User: The target is a DUF3037 domain-containing protein from Actinomycetota: MRDVYEYAVIRVVPRVERGELINAGVVLYCQPRDYLCARVELDETRLHALDAHADVDGVRHALGAYELSCTTDAGPLGGEPLGSRFRWLTAPRSTIVQTGPVHAGLTADPGAELERLVARLVRSL

The starting nanobody is: QLQLVESGGGLVQAGGSMRLSCAASRNIDFYLMGWHRQAPGKQRELVAKIAEYVAVYADSVKGRFTISRDNTKNTVYLQMNSLKVEDTAVYYCAAFSRREHKYYWGQGTQVTVSS

Predicted structure:
Amino acid sequence: MRDVYEYAVIRVVPRVERGELINAGVVLYCQPRDYLCARVELDETRLHALDAHADVDGVRHALGAYELSCTTDAGPLGGEPLGSRFRWLTAPRSTIVQTGPVHAGLTADPGAELERLVARLVRSL
Amino acid sequence: QLQLVESGGGLVQAGGSMRLSCAASRNIDFYLMGWHRQAPGKQRELVAKIAEYVAVYADSVKGRFTISRDNTKNTVYLQMNSLKVEDTAVYYCAAFSRREHKYYWGQGTQVTVSS
């Protein structure tokens, strides 16, 4: 059985005023399966190519917050329903770490789909 | 299938230190690992959790407790310093599977802090 899911790419925009970015993760929500998870992977070489002085540790911290916000015991979002957390995580922002637009798809396995999207959108050579 | 075994608990004086260990039966690279605790008459609460790039802590333990992991030994640690009587609880290792979207729990280890 395939169910509707939503996802967004997690981006790093080291100099927000320039608008240049790299993809560094995916957050995925599948309401019918009660699934919310994020997978992050930072390519530091690409980050430094956009900004040689980027705060890599700050970027890592912000990326990690997406992964941790997807569990039921997540910090400020703990106790919120998963859909509300997804909407908060994917809200438009002008911060160094932010998401892109929300997209929708169909899957029978949201965990496998998350890994597929990371491979295609974050790691693709 | 994932089995978690805690060790290192026991009795300690207030102000003392203790290190808890959690051995996993499988590779822990694919899990978000953490420690929770439950004091008598209270609900289980998060103590610390660790992800790829970051660890987070409950406010009550920040600066005193440190979570770490050794993926080559499939083991997670909780270093607890400056222990208080309020830290007395059963401590549980937790592993959150990103693939299955569910928790696995250990059996717990008792930590008792005496004044």

Advisor: All structures and binding outcomes here are computational predictions, not measurements.

User: What does F96T+H101N do in the binder's CDR3?

Advisor: Phe96 rests on the target's Thr71, while His101 lies against target Tyr35 and hydrogen-bonds to the Leu36 backbone. The mutant ranks lower than the starting design, which remains the baseline. It has no reliable predicted pose. Smaller polar side chains may cover this surface less well than rings, though the two effects cannot be separated.

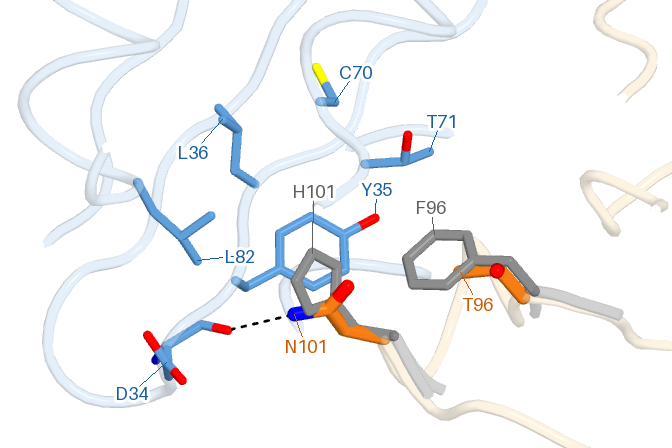
F96T+H101N near target Tyr35, Leu36 and Thr71, with old side chains gray, new ones orange and target residues blue. Here and below, any dashes link polar atoms that lie close in one sampled model; the discussion ignores those that don't recur across predictions.

User: And R98V, in the same loop?

Advisor: Arg98 forms a salt bridge with the target's Glu67, touches Cys37 and hydrogen-bonds through its own backbone to Tyr35. Valine is predicted to impair binding. Its contacts are uncertain, but a short, branched side chain probably cannot span the surface that arginine reaches.

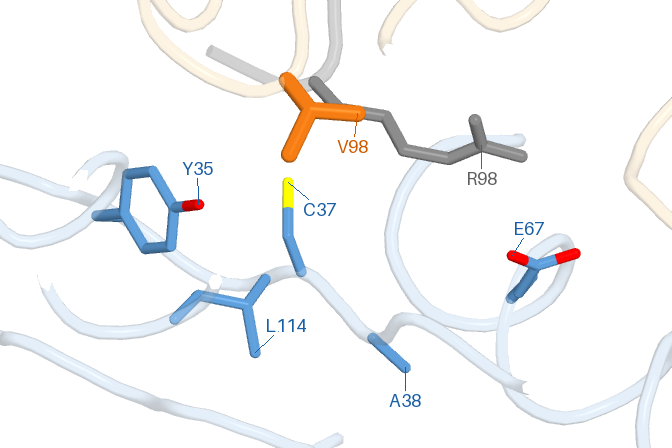
R98V beside target Tyr35, Cys37 and Glu67.

User: What about L32K+K49P?

Advisor: Leu32 in CDR1 contacts target Glu67 and Thr71. Lys49 in CDR2 lies along target Leu68, hydrogen-bonds to Thr71 and pairs with the charge of Asp73. This mutant is less likely to bind, by the model, and cannot be placed with confidence. Proline cannot supply lysine's polar contacts and may distort the strand, although the new charge at 32 could also matter.

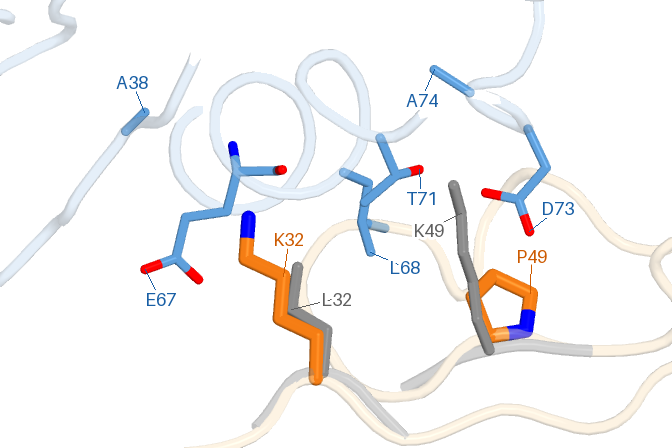
L32K+K49P laid onto the baseline pose, near target Glu67, Leu68, Thr71 and Asp73.

User: How does V54L+H101D fare?

Advisor: Val54 in CDR2 sits on a target helix at His61, Gly64 and Leu68, and His101 meets the target strand at Tyr35 and Leu36. The pair ranks far lower. No dependable pose emerges, but aspartate would lose the ring contact and might be repelled by the target's nearby Asp34.

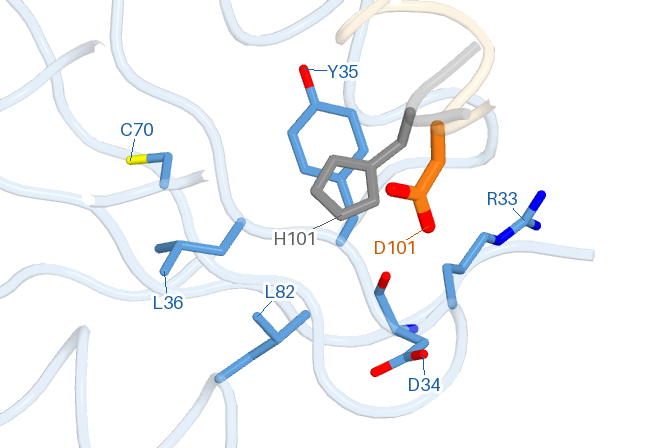
H101D laid onto the baseline pose, beside target Asp34, Tyr35 and Leu36.

User: What happens with A51L+Y53F in CDR2?

Advisor: Ala51 touches target Leu68. Tyr53 nestles against target Val40, Leu42 and Arg60, with a hydrogen bond to the Leu42 backbone. The mutations are predicted to diminish binding sharply, and the geometry is unresolved. Leucine may crowd the helix, while phenylalanine lacks tyrosine's hydrogen-bonding hydroxyl. Either could be responsible.

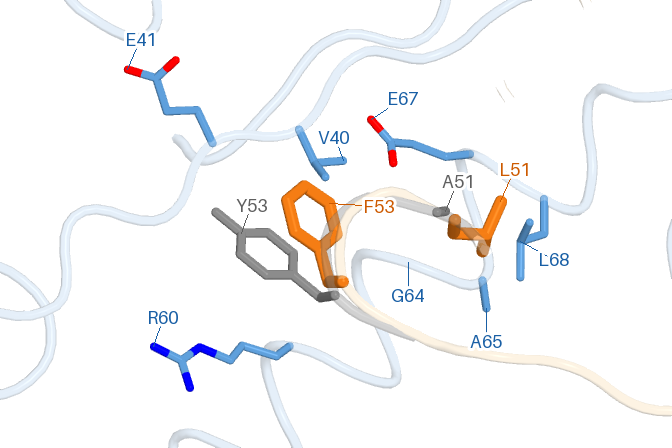
A51L+Y53F overlaid on the baseline pose, with target Val40, Arg60 and Leu68.

User: And E52K+V54L?

Advisor: Glu52 in CDR2 only grazes target Glu67, and Val54 meets target His61, Gly64 and Leu68. This mutant ranks higher and becomes the baseline. Lys52 hydrogen-bonds to the target's Val40 backbone and, through its own backbone, to Glu67. Leu54 keeps valine's partners and adds target Ala65. In CDR3, Arg98 now leans on target Arg39 and Glu67, and His101 on target Thr72.

Removing a negative charge near Glu67 and covering more helix could both help. Since Leu54 is accommodated here, H101D looks the likelier cause of the drop with V54L+H101D.

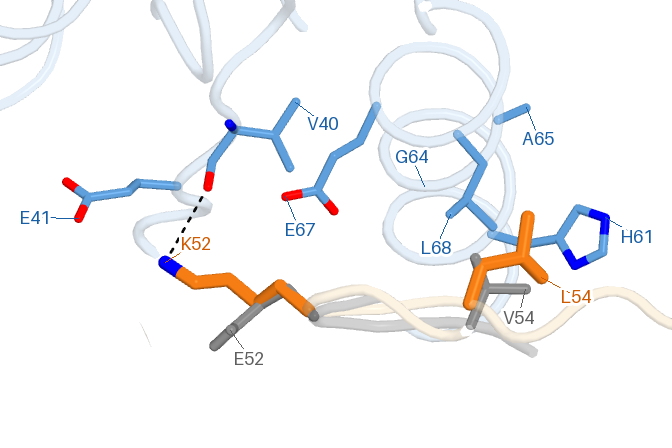
E52K+V54L with target Val40, His61, Ala65, Glu67 and Leu68.

User: From that baseline, what does Y53Q do?

Advisor: Tyr53 now contacts target Val40, Leu42, Arg60 and Leu63, still bonding to the Leu42 backbone. With glutamine, the nanobody is far less likely to bind, by the model. There is no trustworthy pose to inspect. Glutamine can donate a hydrogen bond, but probably lacks the reach and broad nonpolar face this site favors.

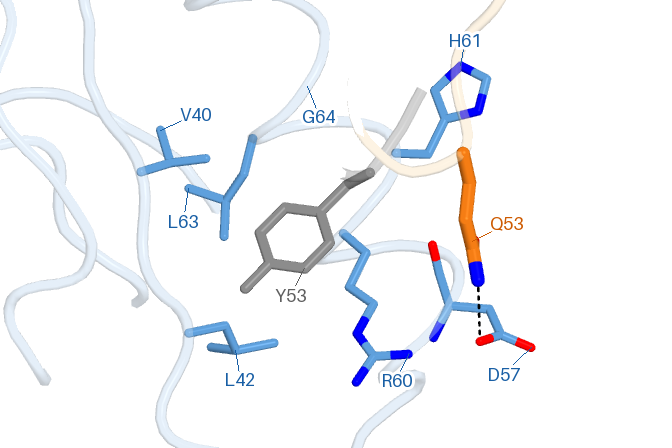
Y53Q among target Val40, Leu42, Arg60 and Leu63.

User: What about R99F in CDR3?

Advisor: Arg99 lies over the target's Gly111 and Ala112. Phenylalanine ranks lower. Its ring touches target Gly111 and Glu115, while binder Arg98 and His101 lose the packing they have just gained. With Asp109 and Glu115 close by, this target patch plausibly prefers a positive side chain.

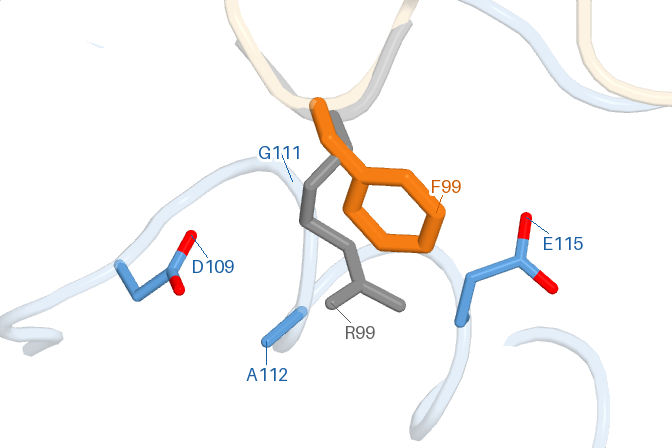
R99F near target Asp109, Gly111, Ala112 and Glu115.

User: How about R99N+Y103D?

Advisor: Arg99 covers target Gly111 and Ala112, and Tyr103, also in CDR3, rests against target Asp73. Together the mutations are predicted to impair binding severely, with no clear placement. Asparagine gives up length and charge, and the new aspartate may repel Asp73, but neither effect is isolated.

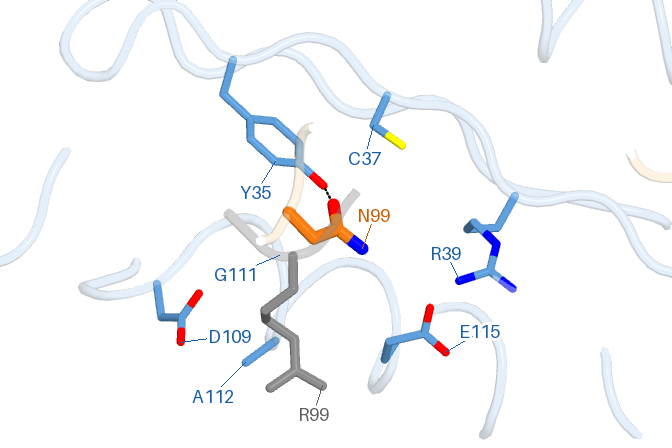
R99N with target Asp109, Gly111 and Ala112.

User: And Y53L+R99H?

Advisor: Tyr53 occupies the target site around Val40, Leu42, Arg60 and Leu63, and Arg99 the patch at Gly111 and Ala112. The mutant ranks far below the baseline. Its contacts cannot be assigned, but leucine has no hydroxyl and histidine is shorter than arginine and mostly neutral, so both sites may suffer.

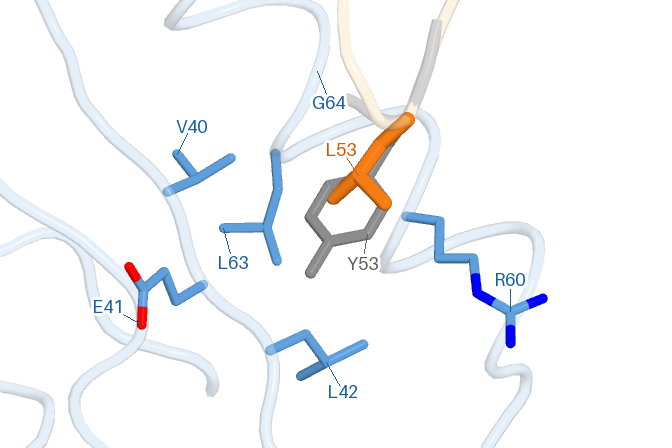
Y53L beside target Val40, Leu42, Arg60 and Leu63.

User: What does A55L change?

Advisor: Ala55 in CDR2 just brushes target Leu68. Leucine is predicted to diminish binding. It finds no stable partner, and its neighbors lose contacts: Lys49 its hydrogen bond to the target's Leu68 backbone, Ala51 its touch on target Glu67, and Leu54 its touch on target Ala65. The added bulk seems to shift the loop for no return.

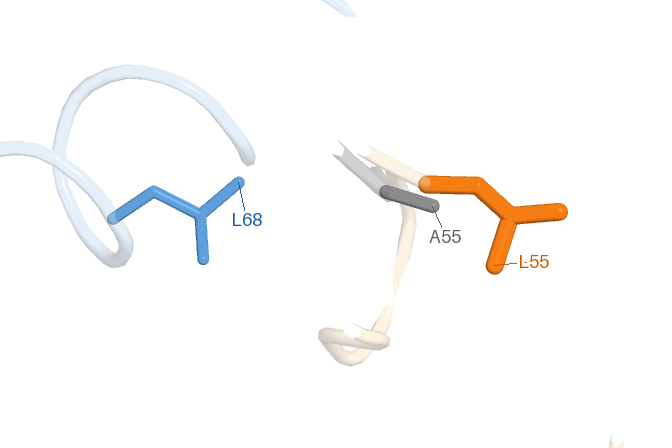
A55L next to target Leu68.

User: And A51W?

Advisor: Ala51 sits against target Glu67 and Leu68. By the model, tryptophan makes the nanobody much less likely to bind. No convincing pose results, but as with the mutant containing A51L, a large side chain probably has too little room against the helix.

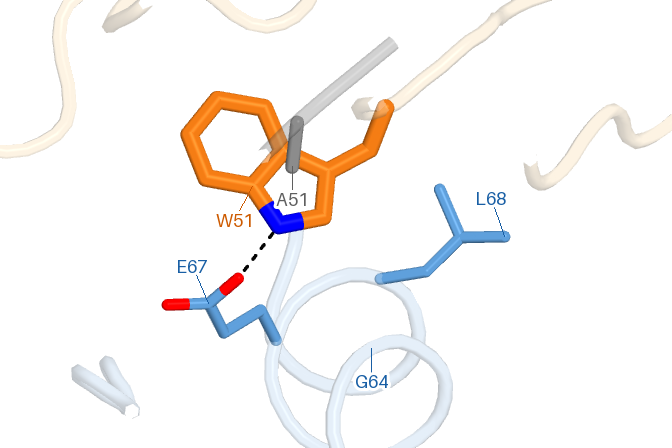
A51W facing target Gly64, Glu67 and Leu68.

User: What comes of L32I+R98F?

Advisor: Leu32 touches target Glu67. Arg98 contacts target Cys37, Arg39 and Glu67 and bonds through its backbone to Tyr35. Its charge pairs with Glu67 but also lies near the positive Arg39. The mutant is predicted to boost binding greatly and is the new baseline.

Ile32 settles on target Leu68 and Thr71. Phe98 keeps the backbone bond and the packing against Cys37 and Arg39. The binder's Asp29 backbone now bonds to Arg39 and its Lys49 leans on target Asp73, although its Lys52 comes near Arg39's like charge and Phe96 and His101 leave target Thr72. A neutral ring may relieve enough repulsion to outweigh the lost salt bridge, but isoleucine could share the credit.

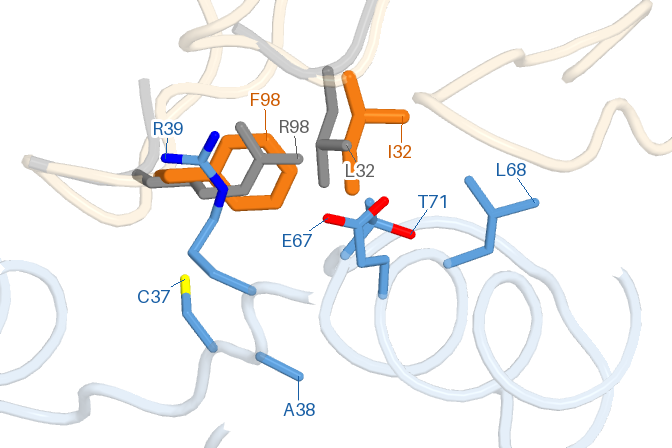
L32I+R98F with target Cys37, Arg39, Glu67, Leu68 and Thr71.

User: How does I32Y+H101W compare with that?

Advisor: Ile32 rests on target Leu68 and Thr71. His101 hydrogen-bonds to the target backbone at Asp34 and Leu36 and touches Tyr35, Leu36, Cys37 and Leu82. This pair ranks much lower. The nanobody adopts a different pose, with Tyr32 at target Pro76 and Gly78, and Trp101 among target residues including Ala62, Tyr66 and Leu89. One or both larger rings presumably fit the original site poorly.

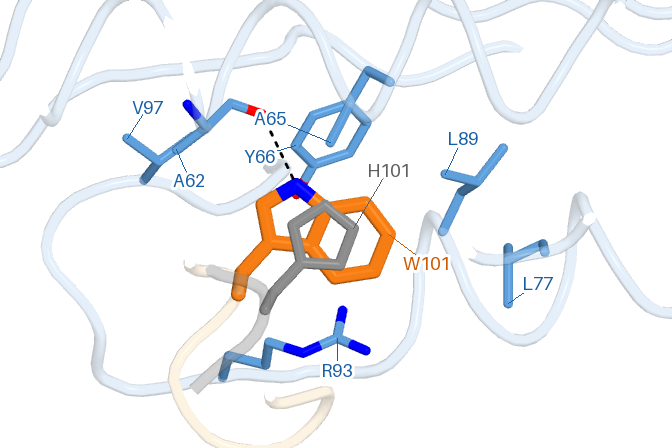
H101W with the baseline binder laid onto the new pose, near target Ala62, Tyr66, Leu89 and Arg93.

User: What about R99L?

Advisor: In this baseline, Arg99 forms a salt bridge with target Asp109 as well as covering Gly111 and Ala112. Leucine is predicted to impair binding heavily. It only skims the patch, and binder Tyr103 loses a hydrogen bond to the target's Asp73 backbone. As with R99F, a hydrophobic side chain seems a poor substitute for arginine's reach and charge.

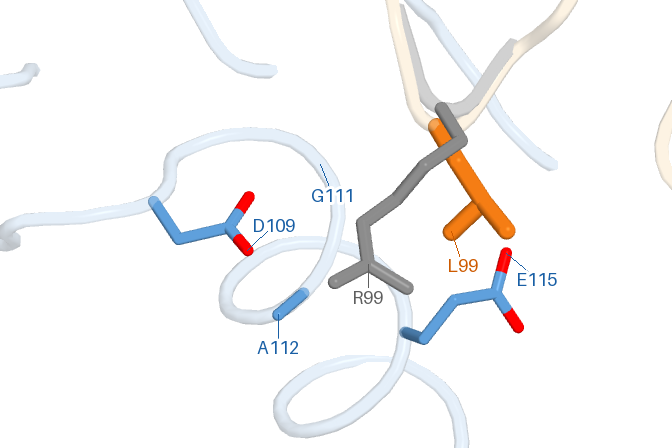
R99L beside target Asp109, Gly111, Ala112 and Glu115.

User: And F96W?

Advisor: Phe96 lies on target Thr71. The tryptophan mutant ranks lower. It keeps that contact, but Lys49 loses its packing on target Asp73, His101 leaves target Leu82, and Tyr103 loses its bond to the Asp73 backbone. The wider ring may nudge the surrounding interface out of place.

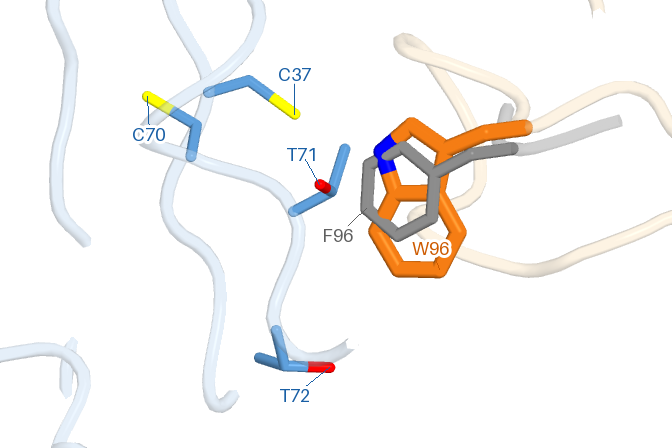
F96W near target Cys37, Cys70, Thr71 and Thr72.

User: What does L54G+F98L do?

Advisor: Leu54 spans target His61, Gly64, Ala65 and Leu68, while Phe98 covers target Cys37 and Arg39 and bonds to Tyr35. The mutant is far less likely to bind, by the model. Gly54 hardly reaches the helix, whereas Leu98 keeps the ring's partners. Binder Phe30 and Ile32 gain contacts with target Arg39 and Glu67, respectively, but binder Asp29 and Tyr103 lose hydrogen bonds. Uncovering the helix is a plausible cause, though F98L may contribute.

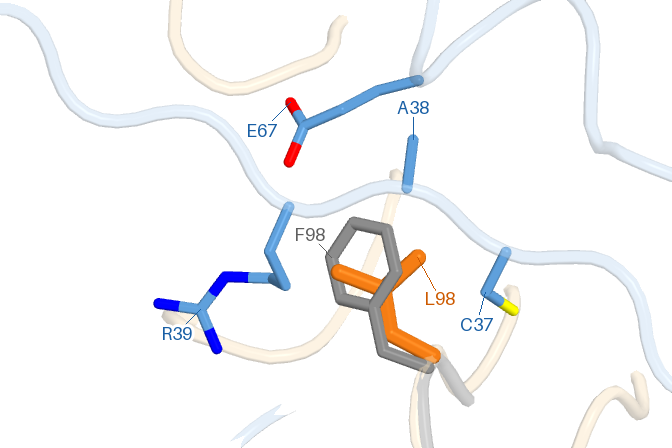
F98L against target Cys37, Arg39 and Glu67.

User: How about A51G?

Advisor: Ala51 presses against target Glu67 and Leu68. Glycine is predicted to improve binding and joins the baseline. It makes little contact itself, but binder Ile32 and Phe98 both reach Glu67, and Lys52 no longer sits near the charge of target Arg39. Removing the methyl group may let the neighbors settle closer, consistent with the results for bulky residues here.

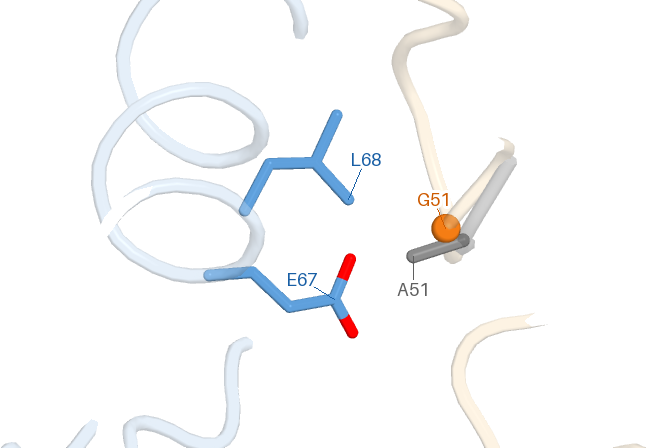
A51G beside target Glu67 and Leu68.

User: And R99Y+H101W?

Advisor: Arg99 pairs with target Asp109 and covers Gly111 and Ala112, while His101 lies on target Tyr35 and Leu36 and bonds to the Asp34 and Leu36 backbones. This mutant ranks far lower, leaving the baseline unchanged. Its pose is uncertain, but losing the charge and crowding the histidine's site could both hurt.

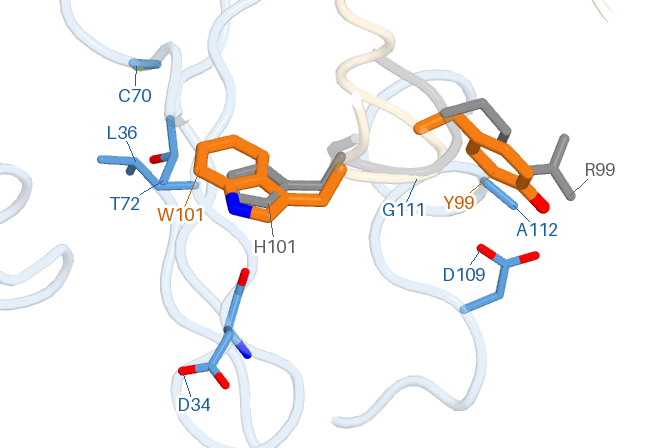
R99Y+H101W laid onto the baseline pose, near target Asp34, Leu36, Asp109 and Gly111.

User: Which design is best overall?

Advisor: The one carrying L32I+A51G+E52K+V54L+R98F ranks far higher than the start and has a confidently predicted interface.

Its sequence is: QLQLVESGGGLVQAGGSMRLSCAASRNIDFYIMGWHRQAPGKQRELVAKIGKYLAVYADSVKGRFTISRDNTKNTVYLQMNSLKVEDTAVYYCAAFSFREHKYYWGQGTQVTVSS

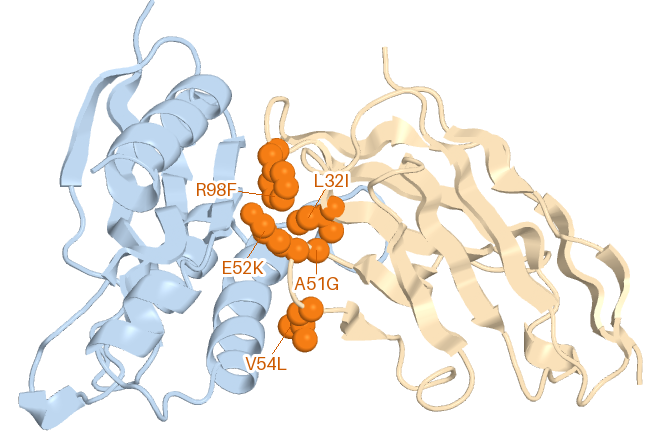
The whole final complex, with the target pale blue, the binder pale orange and side chains that differ from the start as orange spheres.

User: What does this target want from a binder?

Advisor: The predictions favor fitted hydrophobic cover along the target's His61 to Thr71 stretch, supplied by binder Ile32, Leu54, Val56 and Phe96, with tiny glycine at 51. Lys49 and the backbone of Lys52 add hydrogen bonds there. Binder position 53 does best with tyrosine, whose ring meets target Val40, Arg60 and Leu63 and whose hydroxyl can reach the Leu42 backbone.

In CDR3, they favor a neutral aromatic at 98 over target Cys37 and Arg39, though it arrives only together with Ile32. They also favor long, positive Arg99 for target Asp109, compact His101 for the target backbone at Asp34 and Leu36, and Tyr103 for target Asp73.

They argue against bulk at binder positions 51 and 55, tryptophan at 96, valine at 98, and replacing Tyr53 or Arg99. On the weaker evidence of paired mutations, they also discourage proline at 49, glycine at 54, tryptophan at 101, and acidic residues at 101 or 103, close to the target's own aspartates.